The target is zinc finger MYND domain-containing protein 12 from Neognathae, and the chain modelled here may be only one domain of it. The binder is a nanobody, a single antibody domain that reaches its target mainly through three loops, CDR1 to CDR3.

Target sequence: GQAQGKGDVDHQKADWVSIHQRICQLLIPIRTSPPFHLTEEESRHSTEQLEKRQKYIIDLAHRTAQEFILGGKHKEALPAALHALRFSAEVYGSDSVQLVPAYLLLAEASTGVGHLLEASKYLSQAQWIVLRTPDCSVAIQYKLHRSLGLLYAAEGNFEQALYHLAND

Starting binder sequence: QVQLQESGGGLVQAGGSLRLSCAASGSISNLVHMDWDRQAPGKQRELVATIGSDGGTSYADSVKGRFTISRDNAKNTVYLQMNSLKPEDTAVYYCNAIIRGPGILLKGYWGQGTQVTVSS

Predicted structure:
Amino acid sequence: GQAQGKGDVDHQKADWVSIHQRICQLLIPIRTSPPFHLTEEESRHSTEQLEKRQKYIIDLAHRTAQEFILGGKHKEALPAALHALRFSAEVYGSDSVQLVPAYLLLAEASTGVGHLLEASKYLSQAQWIVLRTPDCSVAIQYKLHRSLGLLYAAEGNFEQALYHLAND
Amino acid sequence: QVQLQESGGGLVQAGGSLRLSCAASGSISNLVHMDWDRQAPGKQRELVATIGSDGGTSYADSVKGRFTISRDNAKNTVYLQMNSLKPEDTAVYYCNAIIRGPGILLKGYWGQGTQVTVSS
């Protein structure tokens, strides 16, 4: 990602278009599911290949969204973060702790564009997953609490923002 | 503080039915979700059913059409009706409540669990 600037806008658009085209190319095999009559062994192998491609798409989408956020391009991060969430749900299930990073990206991007209600909804989903996941990693819990603090700060609730950042 | 107590577990033959209850002591007026999870010996805890504050429900594929989650706000209780039980439904069943705290913070509470055993 790059910092928001007039000269940087065209460069970041070209980078996003290139990344979007790569995501689309990776999706072609997923959308052309194998035909009927597959053996059990061929079906298992095809499923393994599809899952590996989906995980790669998740990682690409996540890194793309993160780069945009770091560059201050919160609006541009939203499509990539949505891809990360959707494919994470397909691979890991809609209730998996593996969805939390995508929810946190969506929350931060939404906060950056001033959509605080949407950010709150994403953080509610992340909190729900974390609160019901036994043995949730400390790293995920820390990132969640930091994201909560950032949203509180954006809402002007600095007492709650400091509490969450200090007590994590 | 909210405390949750599960009840209604027991031994039942395959094909039978059980109704689990999860009673909350304390206020659940700010309830966001009530969930039923289960854990069989040697396996990871699995989400079985969820009911949200709007009454929306969702179910694990393995129990769709057989299990029904419902809630009674006047009694601060959530139910899991389990029909057409199979031996693979044998597990400890836990309820989980997610309550809205200050601002955007959520708080979660678990019950102690109730054993369900389905014999063939």
């Amino acid at each position: 990602g790059q910092a928001q600037g007039k000269g940087d806008v065209d460069h970041q658009k070209a980078d996003w278009v290139s990344i979007h085209q790569r995501i689309c190319q990776l999706l072609i095999p997923i959308r052309t599911s194998p035909p009927f009559h597959l053996t059990e062994e061929e079906s298992r192998h095809s499923t393994e290949q599809l899952e590996k491609r989906q995980k790669y798409i998740i990682d690409l989408a996540h890194r793309t969204a993160q780069e945009f956020i770091l560059g201050g391009k919160h609006k541009e991060a939203l499509p990539a973060a949505l891809h990360a969430l959707r494919f994470s749900a397909e691979v890991y299930g809609s209730d998996s702790v593996q969805l939390v990073p995508a929810y946190l990206l969506l929350a931060e991007a939404s906060t950056g564009v001033g959509h605080l209600l949407e950010a709150s909804k994403y953080l509610s989903q992340a909190q729900w997953i974390v609160l019901r996941t036994p043995d949730c990693s400390v790293a995920i819990q820390y990132k969640l609490h930091r994201s909560l603090g950032l949203l509180y700060a954006a809402e002007g609730n600095f007492e709650q923002a400091l509490y969450h950042l200090a007590n994590d | 503080q909210v405390q949750l107590q599960e009840s209604g577990g027991g031994l039942v033959q395959a094909g039978g039915s059980l109704r689990l209850s999860c009673a909350a002591s304390g206020s659940i007026s700010n309830l966001v979700h009530m969930d039923w999870d289960r854990q069989a010996p040697g396996k990871q805890r699995e989400l079985v059913a969820t009911i949200g504050s709007d009454g929306g429900t969702s179910y694990a594929d393995s129990v769709k059409g057989r299990f029904t989650i419902s809630r009674d706000n006047a009694k601060n209780t959530v139910y899991l009706q389990m029909n057409s039980l199979k031996p693979e439904d044998t597990a400890v069943y836990y309820c989980n409540a997610i309550i809205r705290g200050p601002g955007i913070l959520l708080k979660g509470y678990w019950g102690q669990g109730t054993q369900v055993t389905v014999s063939s």

Residues are numbered sequentially along each chain. The target site is largely helical. Ser120, Ser124, Gln127, Trp128, Leu131, Arg132, Leu148, Leu151, Tyr152, Glu155 and His164 lie in helices, while Asp95 and Pro134 lie in loops. The surface is therefore mostly greasy and aromatic, with a positive charge at Arg132.

In the starting model, binder CDR1 meets target Trp128 and Arg132 through His33 and Asp35. CDR3 covers the helices with Ile98, Ile104 and Leu106, and framework residues Asp37, Leu47 and Trp110 all reach Arg132. No laboratory measurement stands behind any of this: the structures are predicted, and each effect is called from the score a structure prediction model gives the interface. Every trial is compared with the template, the best design so far.

## Trial 1: p.Leu106Thr/p.Lys107Val

Both replacements fall in binder CDR3. Leu106 lies against target Ser124 and Gln127 and forms a backbone hydrogen bond to Gln127, while Lys107 only grazes target Leu131. The pair is strongly disfavored by the calculation, and the template stays as it was. The model no longer places the binder with confidence, so no new contacts can be read. Threonine is smaller and more polar than leucine, which may weaken the greasy contact at 106, though Lys107 changes too.

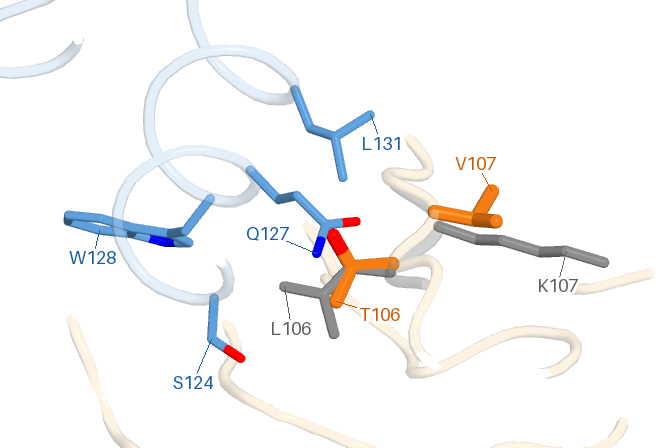
Close-up of p.Leu106Thr/p.Lys107Val laid onto the earlier design's pose, with old side chains gray, new ones orange and target Ser124, Gln127, Trp128 and Leu131 blue. Here and below, any dashes link polar atoms that lie close in one sampled model; only those that persist from model to model count as bonds in the text.

## Trial 2: p.Leu105Ala/p.Gly108Phe

In the template, binder Leu105 lightly touches target Gln127, Tyr152 and His164, and Gly108 makes slight contact with target Leu131. Both belong to CDR3. The calculation strongly disfavors this double replacement, and the template is kept. No reliable arrangement of the complex emerges. One residue shrinks while the other grows from the smallest side chain to a large aromatic ring; the bulk at 108 is a possible cause, but the trial cannot separate the two.

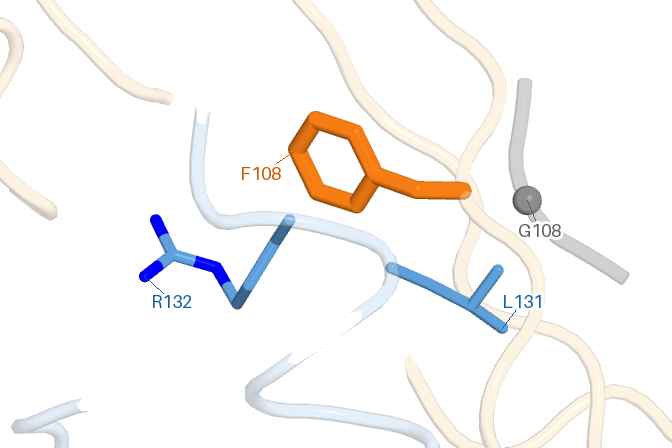
Close-up of p.Gly108Phe laid onto the earlier design's pose, with target Leu131 and Arg132.

## Trial 3: p.Ile98Leu/p.Ile104Val

These CDR3 replacements exchange one greasy side chain for another. Binder Ile98 sits against target Trp128 and Leu131. Ile104 nestles among target Leu148, Leu151 and Tyr152, with backbone hydrogen bonds to Gln127 and Tyr152. Mild as it looks, the pair is strongly disfavored by the calculation, so the template does not change. The predicted complex loses its definition. Greasiness is preserved at both positions, which suggests that the size and shape of the side chains matter as well.

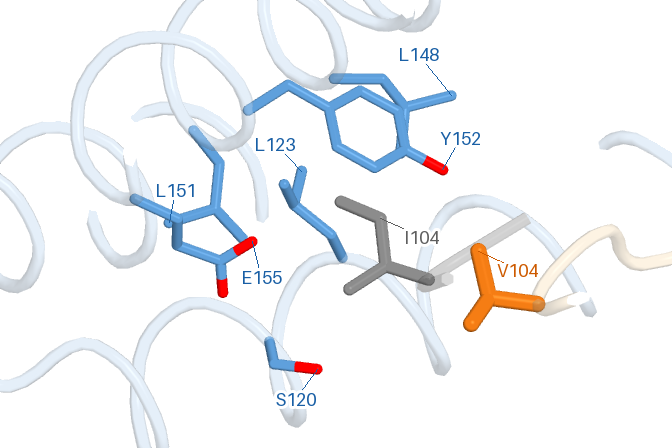
Close-up of p.Ile104Val laid onto the earlier design's pose, with target Ser120, Leu123, Leu148, Leu151, Tyr152 and Glu155.

## Trial 4: p.Val32Ile/p.Gly52Ser

Here the replacements lie in CDR1 and CDR2, and neither binder Val32 nor Gly52 has a steady contact with the target. The combination is favored by the calculation and becomes the new template. Ile32 and Ser52 still make no steady contact themselves. Elsewhere, the side chain of binder Trp110 gains a hydrogen bond to the backbone of target Leu131. Any influence of the replacements is therefore indirect, and the contacts do not show which of them matters.

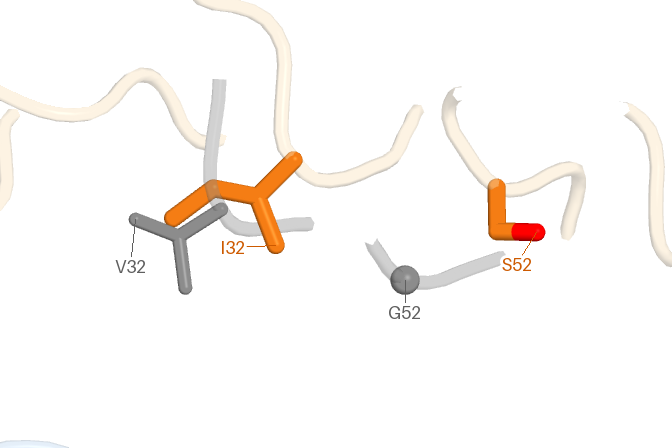
Close-up of p.Val32Ile/p.Gly52Ser, where no target residue is close enough to be drawn.

## Trial 5: p.Asp35Asn/p.Gly108Ser

Binder Asp35, in CDR1, forms a salt bridge with target Arg132, and Gly108, in CDR3, lightly touches target Leu131. The calculation comes down strongly against the pair: it is disfavored, and the template from Trial 4 stands. The model gives no trustworthy pose for the variant. Asparagine is neutral and cannot keep the salt bridge, but Gly108 changes at the same time, so the cause remains open.

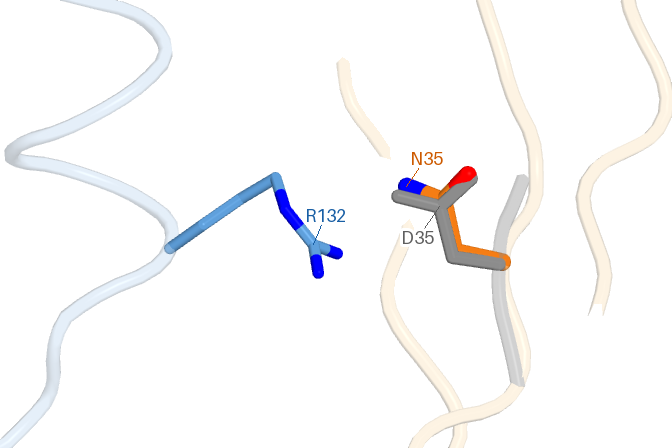
Close-up of p.Asp35Asn laid onto the earlier design's pose, with target Arg132.

## Trial 6: p.Ile28Leu/p.His33Ser/p.Ser52Gly

Of these three binder residues, only His33 in CDR1 meets the target, and its contact with Trp128 is slight. Ile28, also in CDR1, and Ser52 in CDR2 have no steady contact; the last replacement restores the original glycine. The set is favored by the calculation and is carried forward as the template. Ser33 now hydrogen bonds to target Trp128, while Leu28 and Gly52 remain clear of the target. The small, polar serine probably suits this spot, though its share of the gain is not isolated.

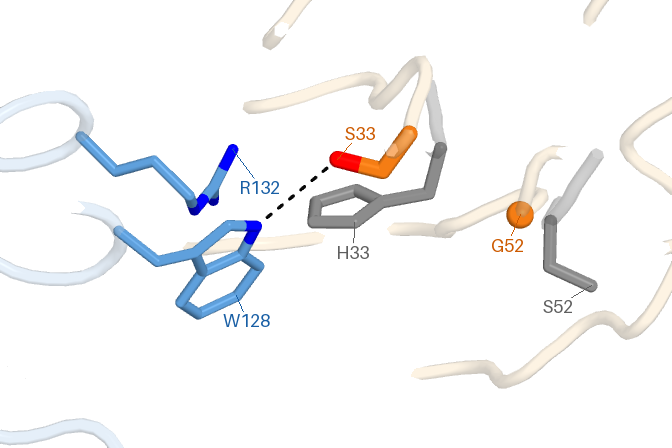
Close-up of p.His33Ser/p.Ser52Gly, with target Trp128 and Arg132.

## Trial 7: p.Asp35Met/p.Leu106Pro/p.Gly108Ser

Binder Asp35 contacts target Arg132 and forms a salt bridge with it. Leu106 lies against target Ser124, Gln127 and Trp128, with a backbone hydrogen bond to Gln127, and Gly108 brushes Leu131. Together the three replacements are strongly disfavored by the calculation, leaving the template in place. Met35 still touches Arg132, without the salt bridge. Pro106 rests on Gln127 and Leu131 but loses the backbone hydrogen bond, while the Ser108 side chain contacts Leu131 and hydrogen bonds to its backbone. Ser33 loses its hydrogen bond to Trp128, Ile98 its contact with Arg132, and Ile104 its backbone hydrogen bond to Gln127. These combined losses probably outweigh the gain at 108.

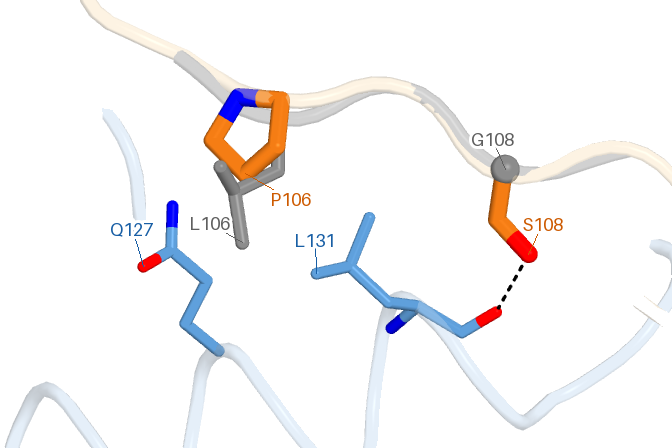
Close-up of p.Leu106Pro/p.Gly108Ser, with the old binder laid onto the new pose and target Gln127 and Leu131.

## Trial 8: p.Asp35Ser/p.Asn96Ala

The template's Asp35 again pairs with target Arg132, and binder Asn96, in CDR3, lightly touches target Leu131 and Arg132. This combination, too, is disfavored by the calculation, and by a wide margin; the template is retained. The model cannot settle the complex. Both replacements shorten the side chain, and alanine also removes the polar group at 96. Either could matter, and the trial does not tell them apart.

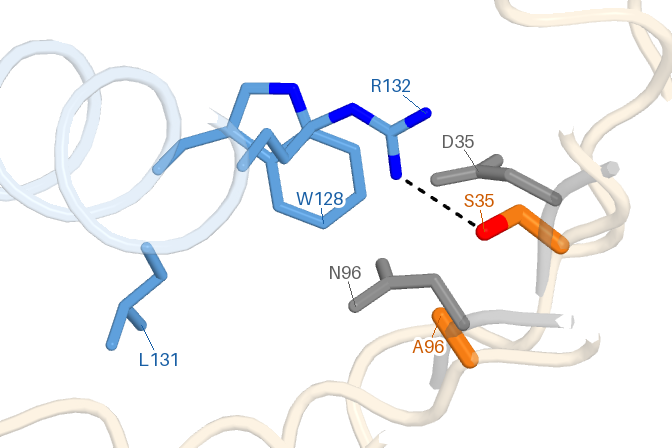
Close-up of p.Asp35Ser/p.Asn96Ala, with target Trp128, Leu131 and Arg132.

## Trial 9: p.Gly52Ala/p.Arg100Phe

Neither binder residue has a steady target contact: Gly52 lies in CDR2 and Arg100 in CDR3. Even so, the pair is strongly disfavored by the calculation, and the template holds. The predicted placement becomes unreliable. Phenylalanine replaces a positive charge with a greasy ring, a drastic change, but the contacts offer no explanation for the result.

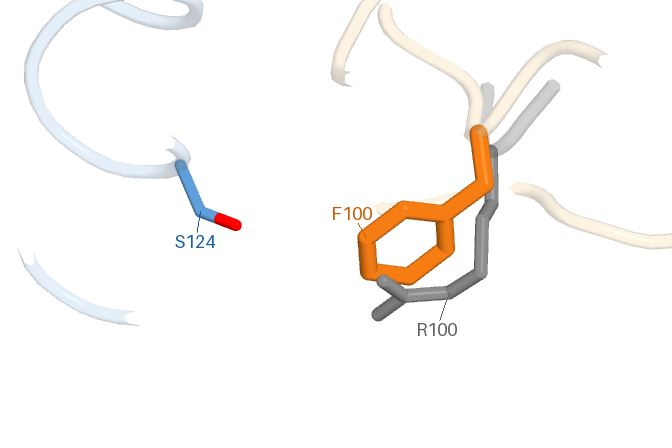
Close-up of p.Arg100Phe laid onto the earlier design's pose, with target Ser124.

## Trial 10: p.Ser33Val/p.Asn96Val

Binder Ser33 hydrogen bonds to target Trp128, and Asn96 makes light contact with target Leu131 and Arg132. Valine at both positions is strongly disfavored by the calculation, so the template is unchanged. Again the model offers no pose to rely on. The valine side chain cannot form hydrogen bonds, so losing the one from Ser33 is a likely contributor, alongside the lost polarity at 96.

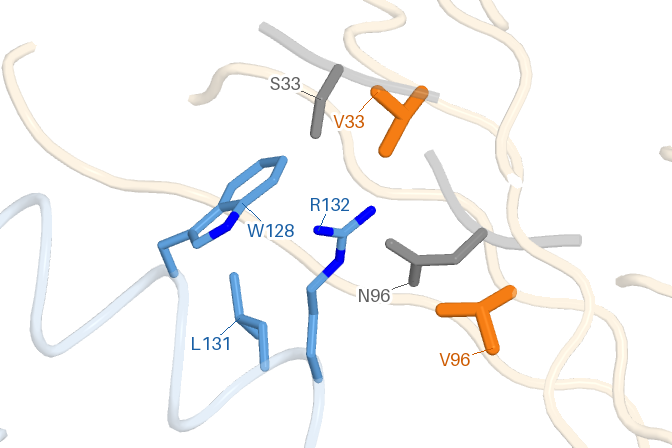
Close-up of p.Ser33Val/p.Asn96Val, with target Trp128, Leu131 and Arg132.

## Trial 11: p.Ile104Phe/p.Gly108Val

Binder Ile104 occupies the greasy patch of target Leu148, Leu151 and Tyr152 and keeps a backbone hydrogen bond to Gln127; Gly108 lightly touches Leu131. The verdict of the calculation is that the pair is strongly disfavored, and the template remains. The binder shifts on the target. Phe104 now meets Leu117 and Lys121, and Val108 rests on Leu131. Ile32 gains contact with Trp128, and Leu105 with Ser120 and Leu123. In exchange, Ser33 loses its hydrogen bond to Trp128, Asp35 its contact with Arg132, and Asp37 its salt bridge with Arg132. Phenylalanine is probably too bulky for isoleucine's place.

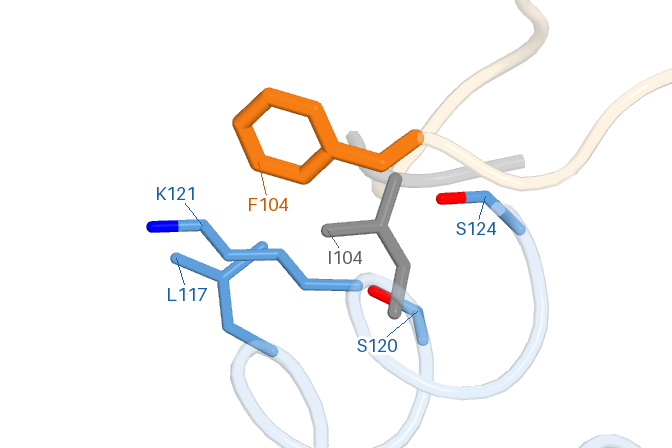
Close-up of p.Ile104Phe, with the old binder laid onto the new pose and target Leu117, Ser120, Lys121 and Ser124.

## Trial 12: p.Ser33Asp/p.Ile98Met

Binder Ser33 supplies a hydrogen bond to target Trp128, and Ile98 lies against target Trp128, Leu131 and Arg132. Replacing both is strongly disfavored by the calculation, and the template is not replaced. The interface is no longer confidently modelled. Aspartate brings a negative charge beside an aromatic residue, and methionine is longer than isoleucine; either may disturb the fit.

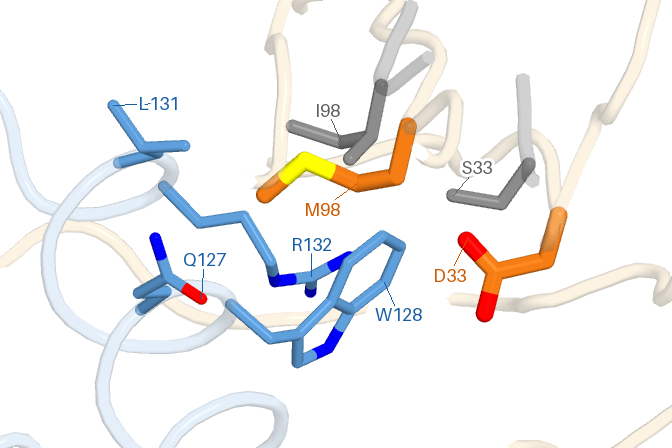
Close-up of p.Ser33Asp/p.Ile98Met, with target Gln127, Trp128, Leu131 and Arg132.

## Trial 13: p.Ile98Thr/p.Leu105Arg/p.Gly108Glu

All three replacements are in CDR3. Binder Ile98 covers target Trp128, Leu131 and Arg132, Leu105 sits on Leu148 and His164, and Gly108 grazes Leu131. The trio is strongly disfavored by the calculation; the template persists. No dependable pose results. Greasy contacts give way to polar or charged side chains, a probable mismatch with target Leu131 and Leu148, although no single replacement can be blamed.

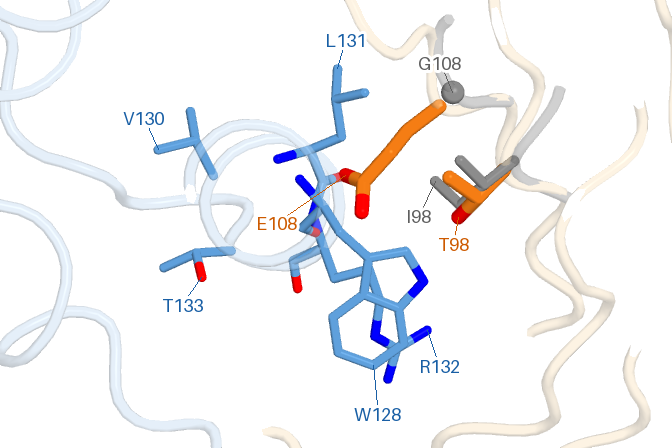
Close-up of p.Ile98Thr/p.Gly108Glu laid onto the earlier design's pose, with target Trp128, Val130, Leu131, Arg132 and Thr133.

## Trial 14: p.Asp35Ala/p.Ser53Gly

Binder Asp35 contacts target Arg132 and forms a salt bridge with it, whereas Ser53, in CDR2, has no steady target contact. The pair is favored by the calculation and provides the new template. Ala35 retains only a faint contact with Arg132, Gly53 still makes none, and binder Arg45 loses its contact with target Pro134. The listed contacts shrink, so they do not explain the improvement. They do suggest that a charge at 35 is dispensable in this setting, where Asp37 still pairs with Arg132.

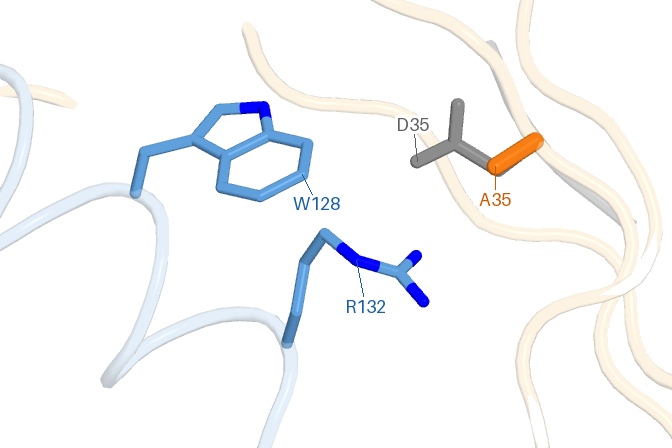
Close-up of p.Asp35Ala, with target Trp128 and Arg132.

## Trial 15: p.Ser33Asp/p.Leu106Thr/p.Gly108Ala

Binder Ser33 hydrogen bonds to target Trp128. Leu106 lies against Ser124, Gln127 and Trp128 and holds Gln127 by a backbone hydrogen bond, and Gly108 lightly touches Leu131. As a group, the replacements are strongly disfavored by the calculation, and the template survives. The pose is not resolved with confidence. Exchanging leucine for the smaller, more polar threonine probably costs greasy contact, but the other two changes may contribute.

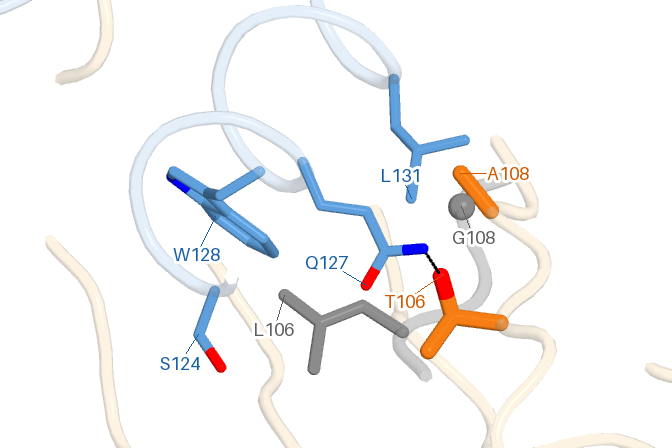
Close-up of p.Leu106Thr/p.Gly108Ala, with target Ser124, Gln127, Trp128 and Leu131.

## Trial 16: p.Ile104Leu/p.Gly108Leu

Binder Ile104 fills the patch formed by target Leu148, Leu151 and Tyr152, with its backbone hydrogen bonded to Gln127, and Gly108 skims Leu131. Leucine at both positions is strongly disfavored by the calculation, and the template stays. The complex is left without a credible pose. Leucine matches isoleucine in size but not in shape, and at 108 it is far larger than glycine; the added bulk there is a plausible cause.

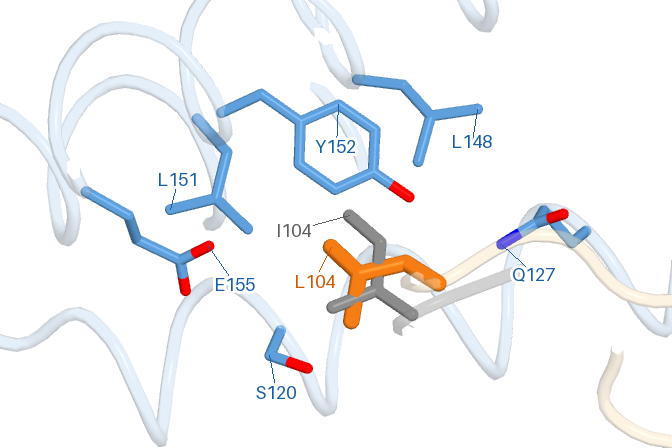
Close-up of p.Ile104Leu, with target Ser120, Gln127, Leu148, Leu151, Tyr152 and Glu155.

## Trial 17: p.Asn96Tyr/p.Ile98Met

In the current template, binder Asn96 hydrogen bonds to target Arg132, and Ile98 lies against Trp128, Leu131 and Arg132. The two replacements are strongly disfavored by the calculation, so the template is kept. The model fails to fix the binder in place. Tyrosine is much bulkier than asparagine and may crowd this part of the interface, but methionine at 98 could also contribute.

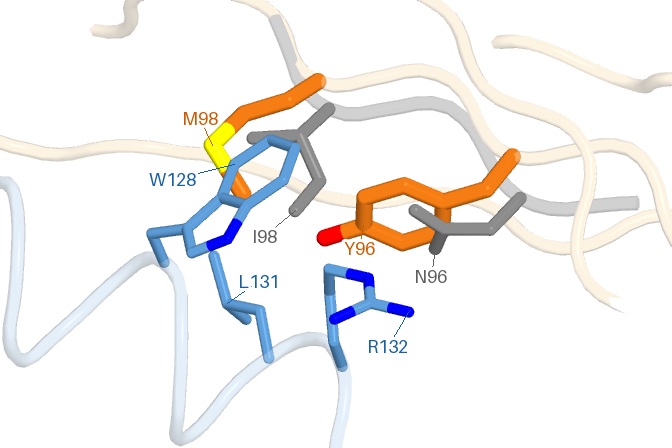
Close-up of p.Asn96Tyr/p.Ile98Met, with target Trp128, Leu131 and Arg132.

## The final design

The best design is the template set in Trial 14. It carries p.Ile28Leu/p.Val32Ile/p.His33Ser/p.Asp35Ala/p.Ser53Gly relative to the start, over which it is strongly favored by the calculation.

Final binder sequence: QVQLQESGGGLVQAGGSLRLSCAASGSLSNLISMAWDRQAPGKQRELVATIGGDGGTSYADSVKGRFTISRDNAKNTVYLQMNSLKPEDTAVYYCNAIIRGPGILLKGYWGQGTQVTVSS

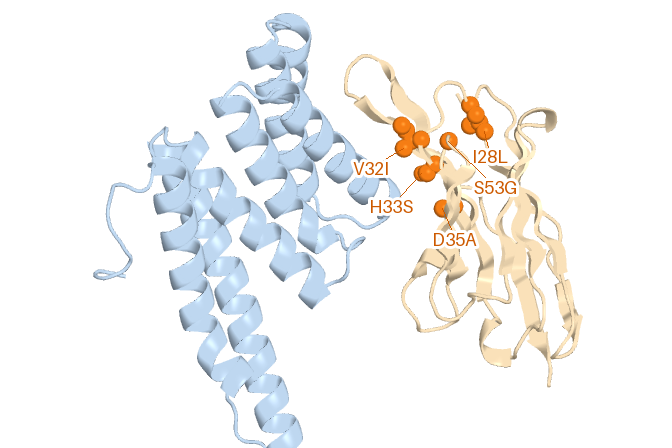
The whole final complex, with the target pale blue, the binder pale orange and the side chains that differ from the start shown as orange spheres.

## What this target wants from a binder

The predictions favor a greasy CDR3 laid over the target helices. Binder Ile104 fills the patch of Leu148, Leu151 and Tyr152; valine, phenylalanine and leucine there all appear in strongly disfavored trials. Ile98 covers Trp128, Leu131 and Arg132, and leucine, methionine and threonine fare no better. Leu105 and Leu106 also call for greasy side chains, with Leu106 adding a backbone hydrogen bond to Gln127.

Around this core, small or polar groups do the work. Ser33 hydrogen bonds to Trp128, and valine or aspartate in its place is best avoided. Asn96 hydrogen bonds to Arg132, where alanine, valine and tyrosine all coincide with failure. Asp37 supplies the negative charge for Arg132, and the Trp110 side chain hydrogen bonds to the backbone of Leu131 while resting on Arg132 and Pro134. Neither residue is varied, so their importance is inferred from contacts alone.

Gly108 is best left alone, since every larger residue tried there belongs to a strongly disfavored set. Position 35 is subtler: alanine is favored alongside p.Ser53Gly, while asparagine, methionine and serine appear only in disfavored combinations, so a second acid near Arg132 seems unnecessary. Because every trial combines replacements, these remain leanings, not proofs. The safest course the predictions support is to preserve the CDR3 core and explore positions away from the target, such as 28, 32 and 53, with care: the trial pairing p.Gly52Ala with p.Arg100Phe shows that residues without contacts can still matter.